Mutating a minibinder against a DUF6998 protein

The target is a DUF6998 domain-containing protein from Caulobacteraceae.

Target sequence: MDELRVRKVVRTSNSPVGDYGELLFAKAFGWQLESNSAAGHDATDGRGTRYQIKARRLSAPSGSRQLSAIRRLNDKTFDYLAAVLFDANFKVSRAVIIPHSVVASRARRREHTNSWLFMLEDRVWLVPGARDVTAELAVAAAAF

Starting binder sequence: MSRELRRLMREMRRYLERAKREDPELYELFKALYARAMAAARGGMSVADFRRLRKIFEYIFKKR

The two are predicted to dock like this:
């Protein structure tokens, strides 16, 4: 029982909501989670498709829809963004999978941090190529 | 309450106390997940619900 102090040498995220989001997506779709932050994506499926996973808890209805910063967007290190919004009680509120092209067209560059910001507003679910996966994530959360 | 369920609940409380000391955001997540498992247990409980919860807590703590 002394293995509790073991930590990963390389960490891609410290956010608990992000870690929970990754578990839900992996459970829902059978994705393999990536442990190497240098890869530029968080998961792959059985065909080698690469996913960036983002999660955000909305503690209030007017809370920010800004996802955590995206690095190397123009390098196309992922094929899809998979995102989940949780309510204040960490229940699945909405979830979406969107092509990299949709992310690239809507994200805004932050020069001083060399990153891109993406606002996951409700209209994103209406963009051609967006796949609503709310039900799949909710099932995974209930079955977990 | 079964012996296994009692043991699982003690283990979950230890995770919760550790999270409370170390990471407020983690504590809020674990609290919410634990409350869900407790509500399911009142509905005629399953040790399985708490075993699943333990796997989640172990995974997230392991990344710390």
């Amino acid at each position: 029982m002394d293995e509790l102090r073991v930590r990963k040498v390389v960490r891609t995220s410290n956010s608990p909501v992000g870690d929970y989001g990754e578990l839900l997506f992996a459970k829902a779709f059978g994705w393999q989670l990536e442990s190497n932050s240098a890869a530029g994506h968080d998961a792959t499926d059985g065909r080698g498709t690469r996913y960036q996973i983002k999660a955000r808890r909305l503690s209030a209805p007017s809370g920010s829809r800004q996802l955590s910063a995206i690095r190397r967007l123009n390098d196309k290190t992922f094929d899809y963004l998979a995102a989940v919004l949780f309510d204040a009680n960490f229940k699945v509120s909405r979830a979406v999978i969107i092509p990299h092209s949709v992310v690239a067209s809507r994200a805004r560059r932050r020069e001083h941090t060399n990153s891109w910001l993406f606002m996951l507003e409700d209209r994103v679910w209406l963009v051609p190529g967006a796949r609503d996966v709310t039900a799949e994530l909710a099932v995974a959360a209930a079955a977990f | 309450m079964s012996r296994e369920l009692r043991r699982l609940m003690r283990e979950m409380r230890r995770y919760l106390e550790r999270a409370k000391r170390e990471d407020p955001e983690l504590y809020e997540l674990f609290k919410a997940l634990y409350a869900r498992a407790m509500a399911a247990a009142r509905g005629g409980m399953s040790v399985a619900d708490f075993r699943r919860l333990r796997k989640i807590f172990e995974y997230i703590f392991k990344k710390r």

All structures and outcomes here are computed predictions, and none has been measured in an experiment.

Step 1. What do Leu33→Tyr, Arg52→His and Tyr59→Phe do to the starting binder?

Result: The modelled interaction gets much weaker, so the starting design remains the current lead. The original side chains rest against target Tyr20, Phe144 and Leu23, respectively. The variant cannot be placed reliably, leaving the cause open.

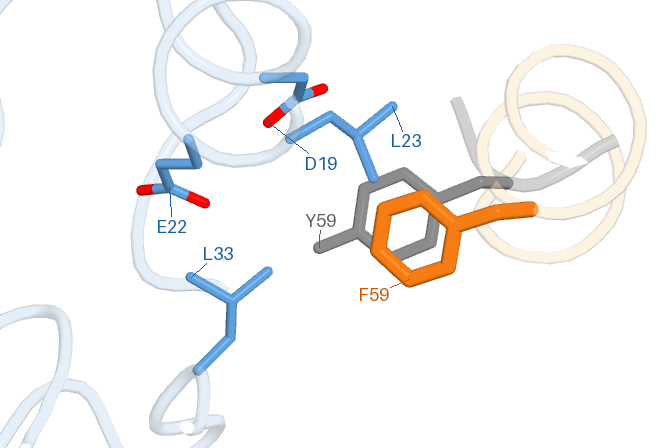
Tyr59→Phe overlaid on the earlier pose near target Asp19, Glu22 and Leu23, with the old side chain gray, the new one orange and target residues blue. In every panel, a dashed line is a polar contact in that particular model; the text follows the consensus of the predictions, so the two can differ.

Step 2. What about Leu53→Arg in helix 3?

Result: The modelled interaction weakens, and the mutation is dropped. Leucine has no steady partner, whereas arginine hydrogen-bonds to target Thr12, touches Pro16 and forms a salt bridge with Asp19. However, the binder shifts and its Arg52 loses a hydrogen bond to the target's Phe144 backbone, which may outweigh the gains.

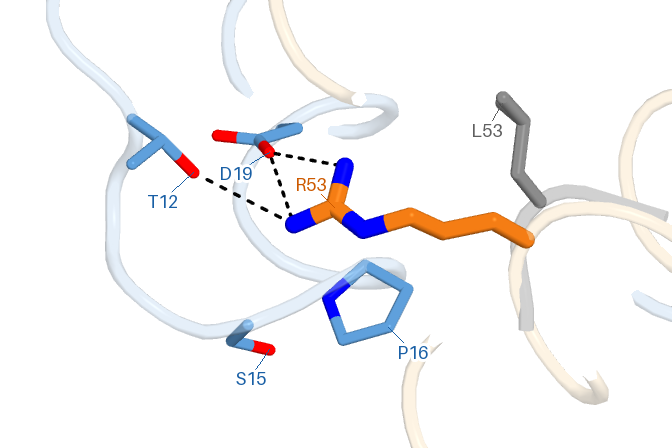
Leu53→Arg near target Thr12, Pro16 and Asp19, with the old binder overlaid on the new pose.

Step 3. How do Ala32→Gly, Arg36→Gln and Lys63→Arg fare?

Result: A stronger modelled interaction makes this the current lead. In helix 2, Gly32 only grazes target Phe90, while Gln36 keeps the hydrogen bonds to the Asn89 and Phe90 backbone and adds contact with Lys91. A neutral amide may suit that positive neighbor better than arginine. In helix 3, Arg63 retains the salt bridges to target Asp19 and Glu22. No single mutation can be credited.

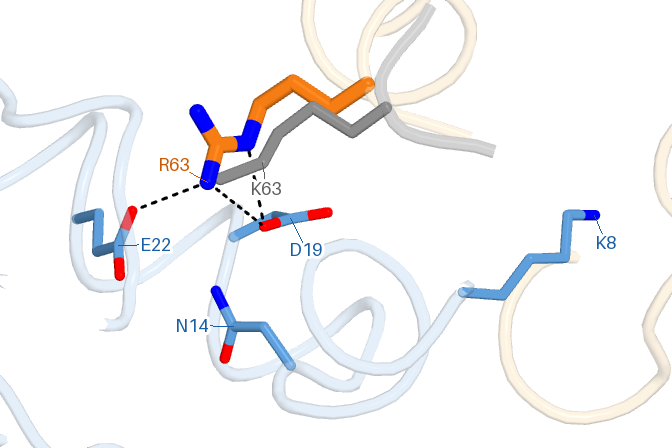
Lys63→Arg beside target Asp19 and Glu22.

Step 4. What follows from Glu28→Arg, Ile56→His and Arg64→Lys?

Result: The modelled interaction is far weaker, and the current lead stays. Beforehand, binder Glu28 touches target Phe90, Ile56 nestles against Tyr20, Leu23 and Phe144, and Arg64 pairs with Asp19. Polar histidine may suit that hydrophobic patch poorly, but the variant has no dependable pose to inspect.

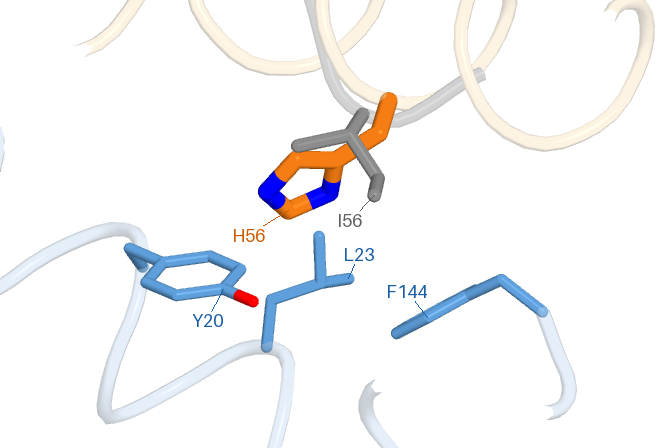
Ile56→His overlaid on the earlier pose near target Tyr20, Leu23 and Phe144.

Step 5. What happens with Gln36→Arg, Ile56→Leu and Tyr59→Phe?

Result: This set greatly weakens the modelled interaction and is discarded. Arg36 lacks glutamine's hydrogen bonds to the target backbone. Leu56 keeps target Phe144 but loses Tyr20 and Leu23, suggesting that side-chain branching matters. Phe59 still meets target Leu23.

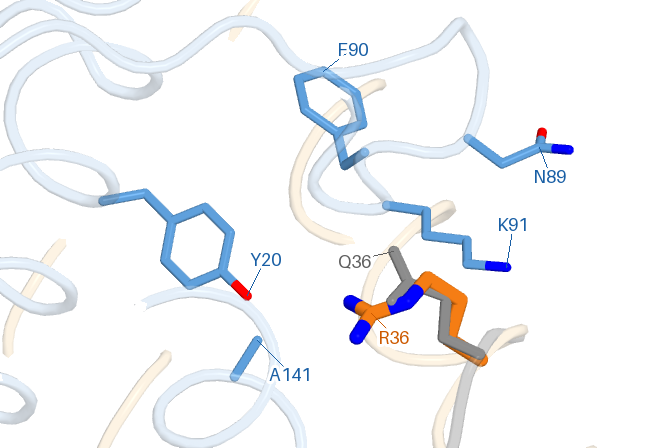
Gln36→Arg near target Asn89, Phe90 and Lys91.

Step 6. How does the design respond to Ala39→Glu, Leu53→Arg and Arg64→His?

Result: The modelled interaction gets stronger, and all three carry forward. Previously unengaged positions find partners: Glu39 in helix 2 forms a salt bridge with target Lys91, and Arg53 hydrogen-bonds to the target's Ala142 backbone. At the binder's tail, His64 replaces a salt bridge to target Asp19 with a hydrogen bond and lies against Thr12, Ser15 and Pro16. Leu53→Arg alone is unfavorable in step 2, so its effect may depend on the surrounding sequence.

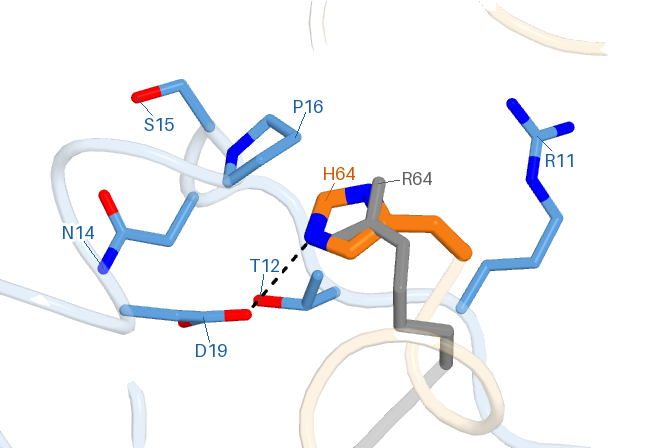
Arg64→His among target Thr12, Ser15, Pro16 and Asp19.

Step 7. What does Met12→Ile in helix 1 do?

Result: It weakens the modelled interaction and is not kept. Neither side chain steadily touches the target, yet binder Arg52 loses its hydrogen bond to target Phe144, regained in step 6. The effect is presumably indirect.

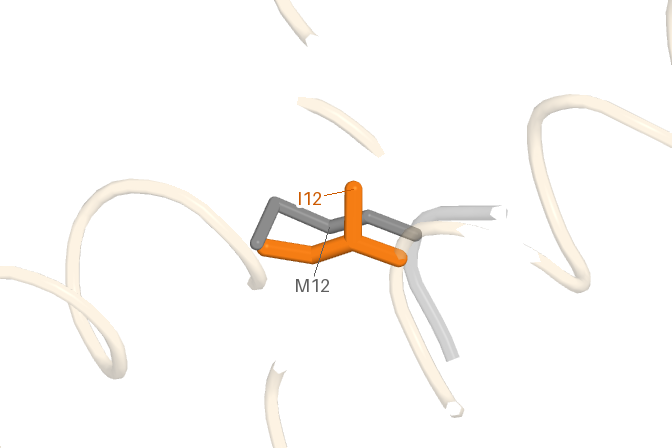
Met12→Ile, with no target residue close enough to draw.

Step 8. And Glu22→Lys, also in helix 1?

Result: The modelled interaction strengthens, giving a new current lead. Position 22 has no steady target contact before or after. Binder Arg52 is no longer close to the like-charged target Lys27, which may ease repulsion, but no direct contact explains the gain.

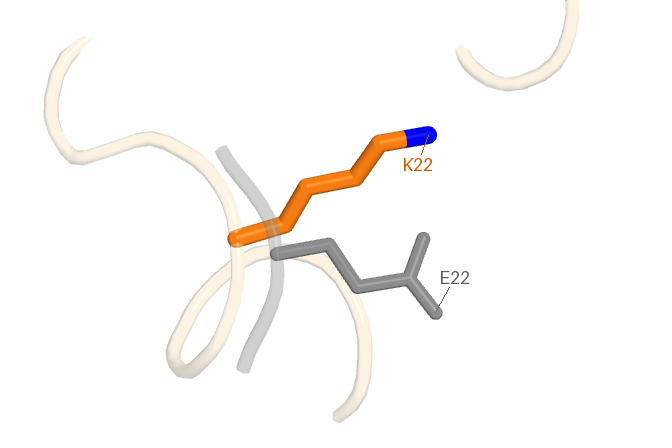
Glu22→Lys, with no target residue near enough to show.

Step 9. What is the effect of Arg63→Lys?

Result: The modelled interaction is essentially unchanged, and Arg63 stays. Either residue lies against target Asp19 and forms a salt bridge, so either positive side chain seems adequate.

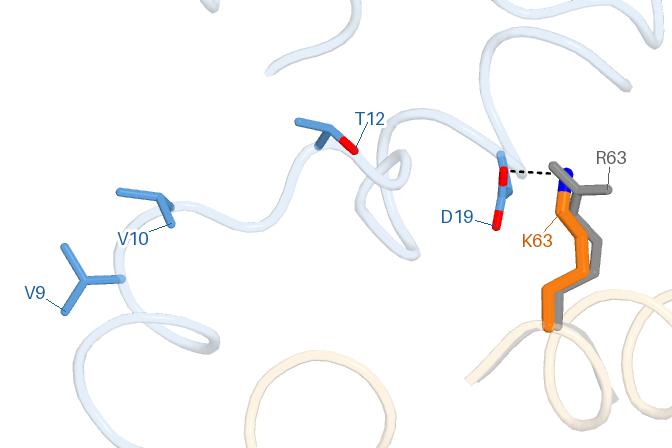
Arg63→Lys near target Thr12 and Asp19.

Step 10. Where do Leu26→Tyr, Arg52→Phe and Tyr59→Glu take the design?

Result: The modelled interaction becomes much weaker, so none is kept. Tyr26 preserves contact with target Pro16. Phe52 still touches target Phe144 but cannot supply arginine's hydrogen bond, and charged Glu59 gives up the hydrophobic target Leu23. Binder Met45 also leaves target Ala143, and binder Asp49 loses its hydrogen bond to Phe144.

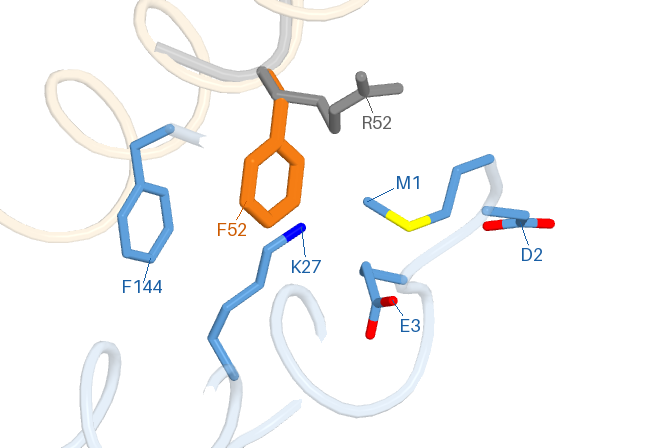
Arg52→Phe near target Lys27 and Phe144.

Step 11. What comes of Leu5→Ala, Ala37→Leu and Arg52→Glu?

Result: The modelled interaction holds about level, and the current lead stands. Binder positions 5 and 37 have no steady partners either way. Glu52 merely brushes target Phe144, but binder Arg53 picks up a hydrogen bond to that backbone, possibly compensating.

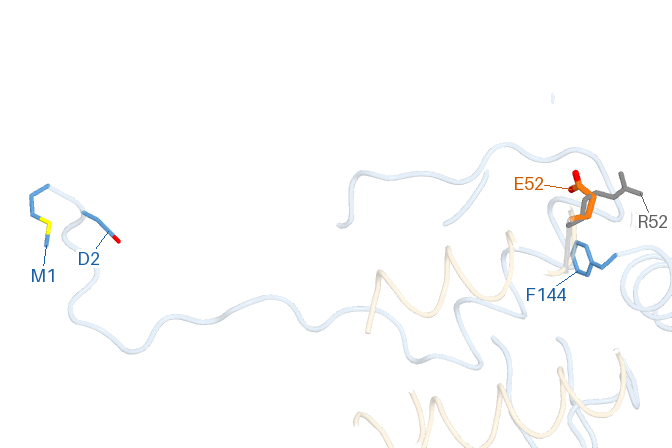
Arg52→Glu near target Met1, Asp2 and Phe144.

Step 12. How about Asp23→Ser and Met45→Ile in the loops, with Ile56→Thr?

Result: A far weaker modelled interaction rules this set out. The binder sits differently: Ile45 lacks methionine's contact with target Ala143, and position 56 moves from target Leu23 and Phe144 to Pro16 and Phe90. Smaller, polar threonine may anchor the original patch poorly, though its effect is not isolated.

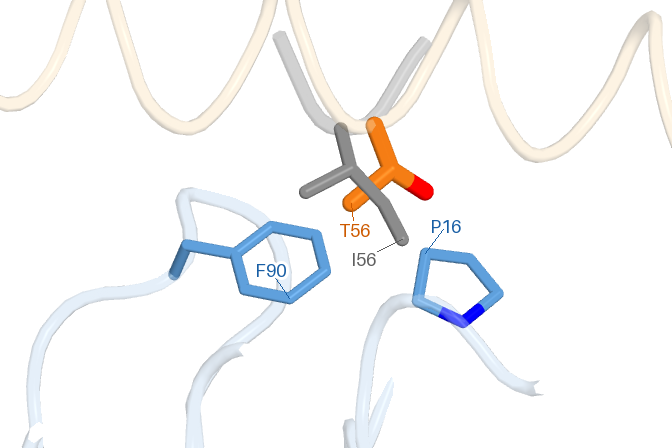
Ile56→Thr near target Pro16 and Phe90, with the old binder overlaid on the new pose.

Step 13. What do Met9→Arg, Leu16→Ile and Arg52→Glu do together?

Result: The modelled interaction gets weaker, and the current lead remains. Glu52 loses target Phe144 while binder Arg53 again bonds to its backbone. Since Arg52→Glu is tolerated in step 11, the helix 1 mutations may contribute, perhaps through the fold, as neither position steadily touches the target.

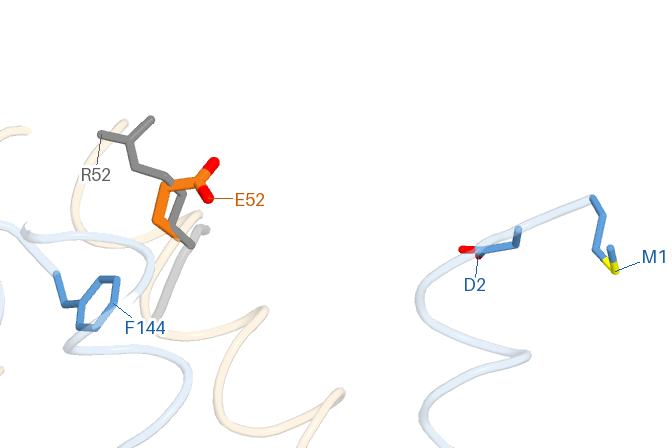
Arg52→Glu beside target Met1, Asp2 and Phe144.

Step 14. How do Glu25→Asp, Leu29→Met and Gln36→Arg in helix 2 fare?

Result: The modelled interaction weakens sharply, and the set is dropped. Shorter Asp25 no longer reaches target Pro16 and Val17, while Met29 keeps leucine's partners, Pro16, Tyr20 and Phe90. Arg36 retains the hydrogen bond to target Asn89 but loses that to Phe90. Binder Met45 and Asp49 also release the target's C-terminal end.

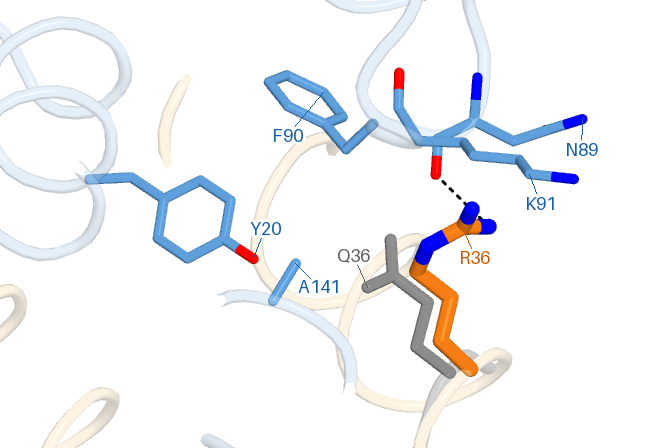
Gln36→Arg beside target Asn89, Phe90 and Lys91.

Step 15. What happens with Leu33→Phe in the binder's helix 2?

Result: This mutation alone makes the modelled interaction much weaker, so leucine stays. Phenylalanine still meets target Tyr20, but binder Met45 and Asp49 lose target Ala143 and Phe144. The bulkier ring may keep the binder from seating closely.

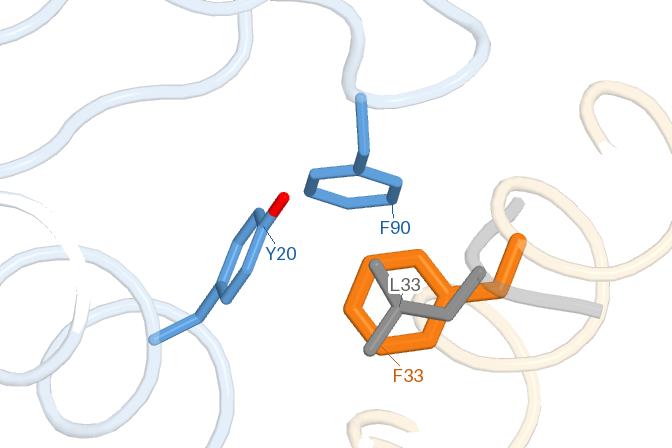
Leu33→Phe near target Tyr20 and Phe90.

Step 16. What does Ile60→Val in helix 3 do?

Result: The modelled interaction stays about the same, and Ile60 is retained. Smaller valine keeps target Pro16 and Asp19 but loses Tyr20 and Leu23, perhaps at little cost because other binder residues cover them.

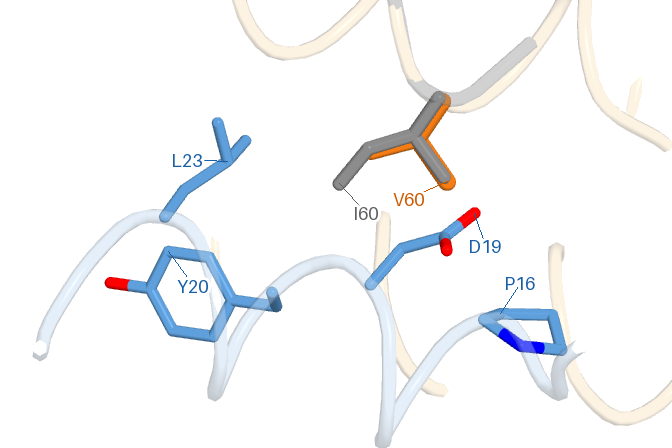
Ile60→Val among target Pro16, Asp19, Tyr20 and Leu23.

Which design is best overall? It is the lead from step 8, carrying Glu22→Lys, Ala32→Gly, Arg36→Gln, Ala39→Glu, Leu53→Arg, Lys63→Arg and Arg64→His. Its modelled interaction is far stronger than the starting binder's, and its interface is predicted with confidence.

Final binder sequence: MSRELRRLMREMRRYLERAKRKDPELYELFKGLYAQAMEAARGGMSVADFRRRRKIFEYIFKRH

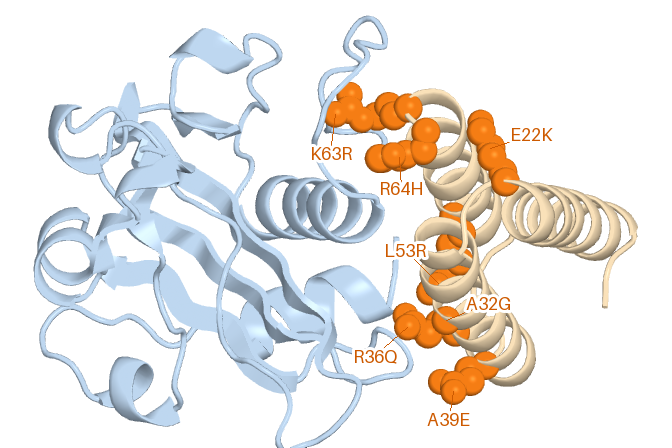
The whole final complex, with the target pale blue, the binder pale orange and side chains that differ from the start as orange spheres.

What does this target want from a binder? The predictions favor a hydrophobic center, with binder Leu26, Leu29, Leu33, Ile56, Tyr59 and Ile60 covering target Pro16, Tyr20, Leu23, Phe90 and Phe144. Valine also serves at 60.

Around it, they favor a positive side chain at binder position 63 and a hydrogen-bonding His64 facing target Asp19, Gln36 for the Asn89 and Phe90 backbone, and acidic Glu39 opposite Lys91, although these choices are supported mainly in combination. Binder Met45, Asp49, Arg52 and Arg53 hold the target's C-terminal end, and lysine is preferred to glutamate at 22, outside the interface.

The predictions most clearly disfavor phenylalanine at binder position 33, and they also disfavor isoleucine at 12. Polar residues at 56, glutamate at 59, aspartate at 25 and a return to arginine at 36 look worth avoiding too, though each is tested only alongside other mutations.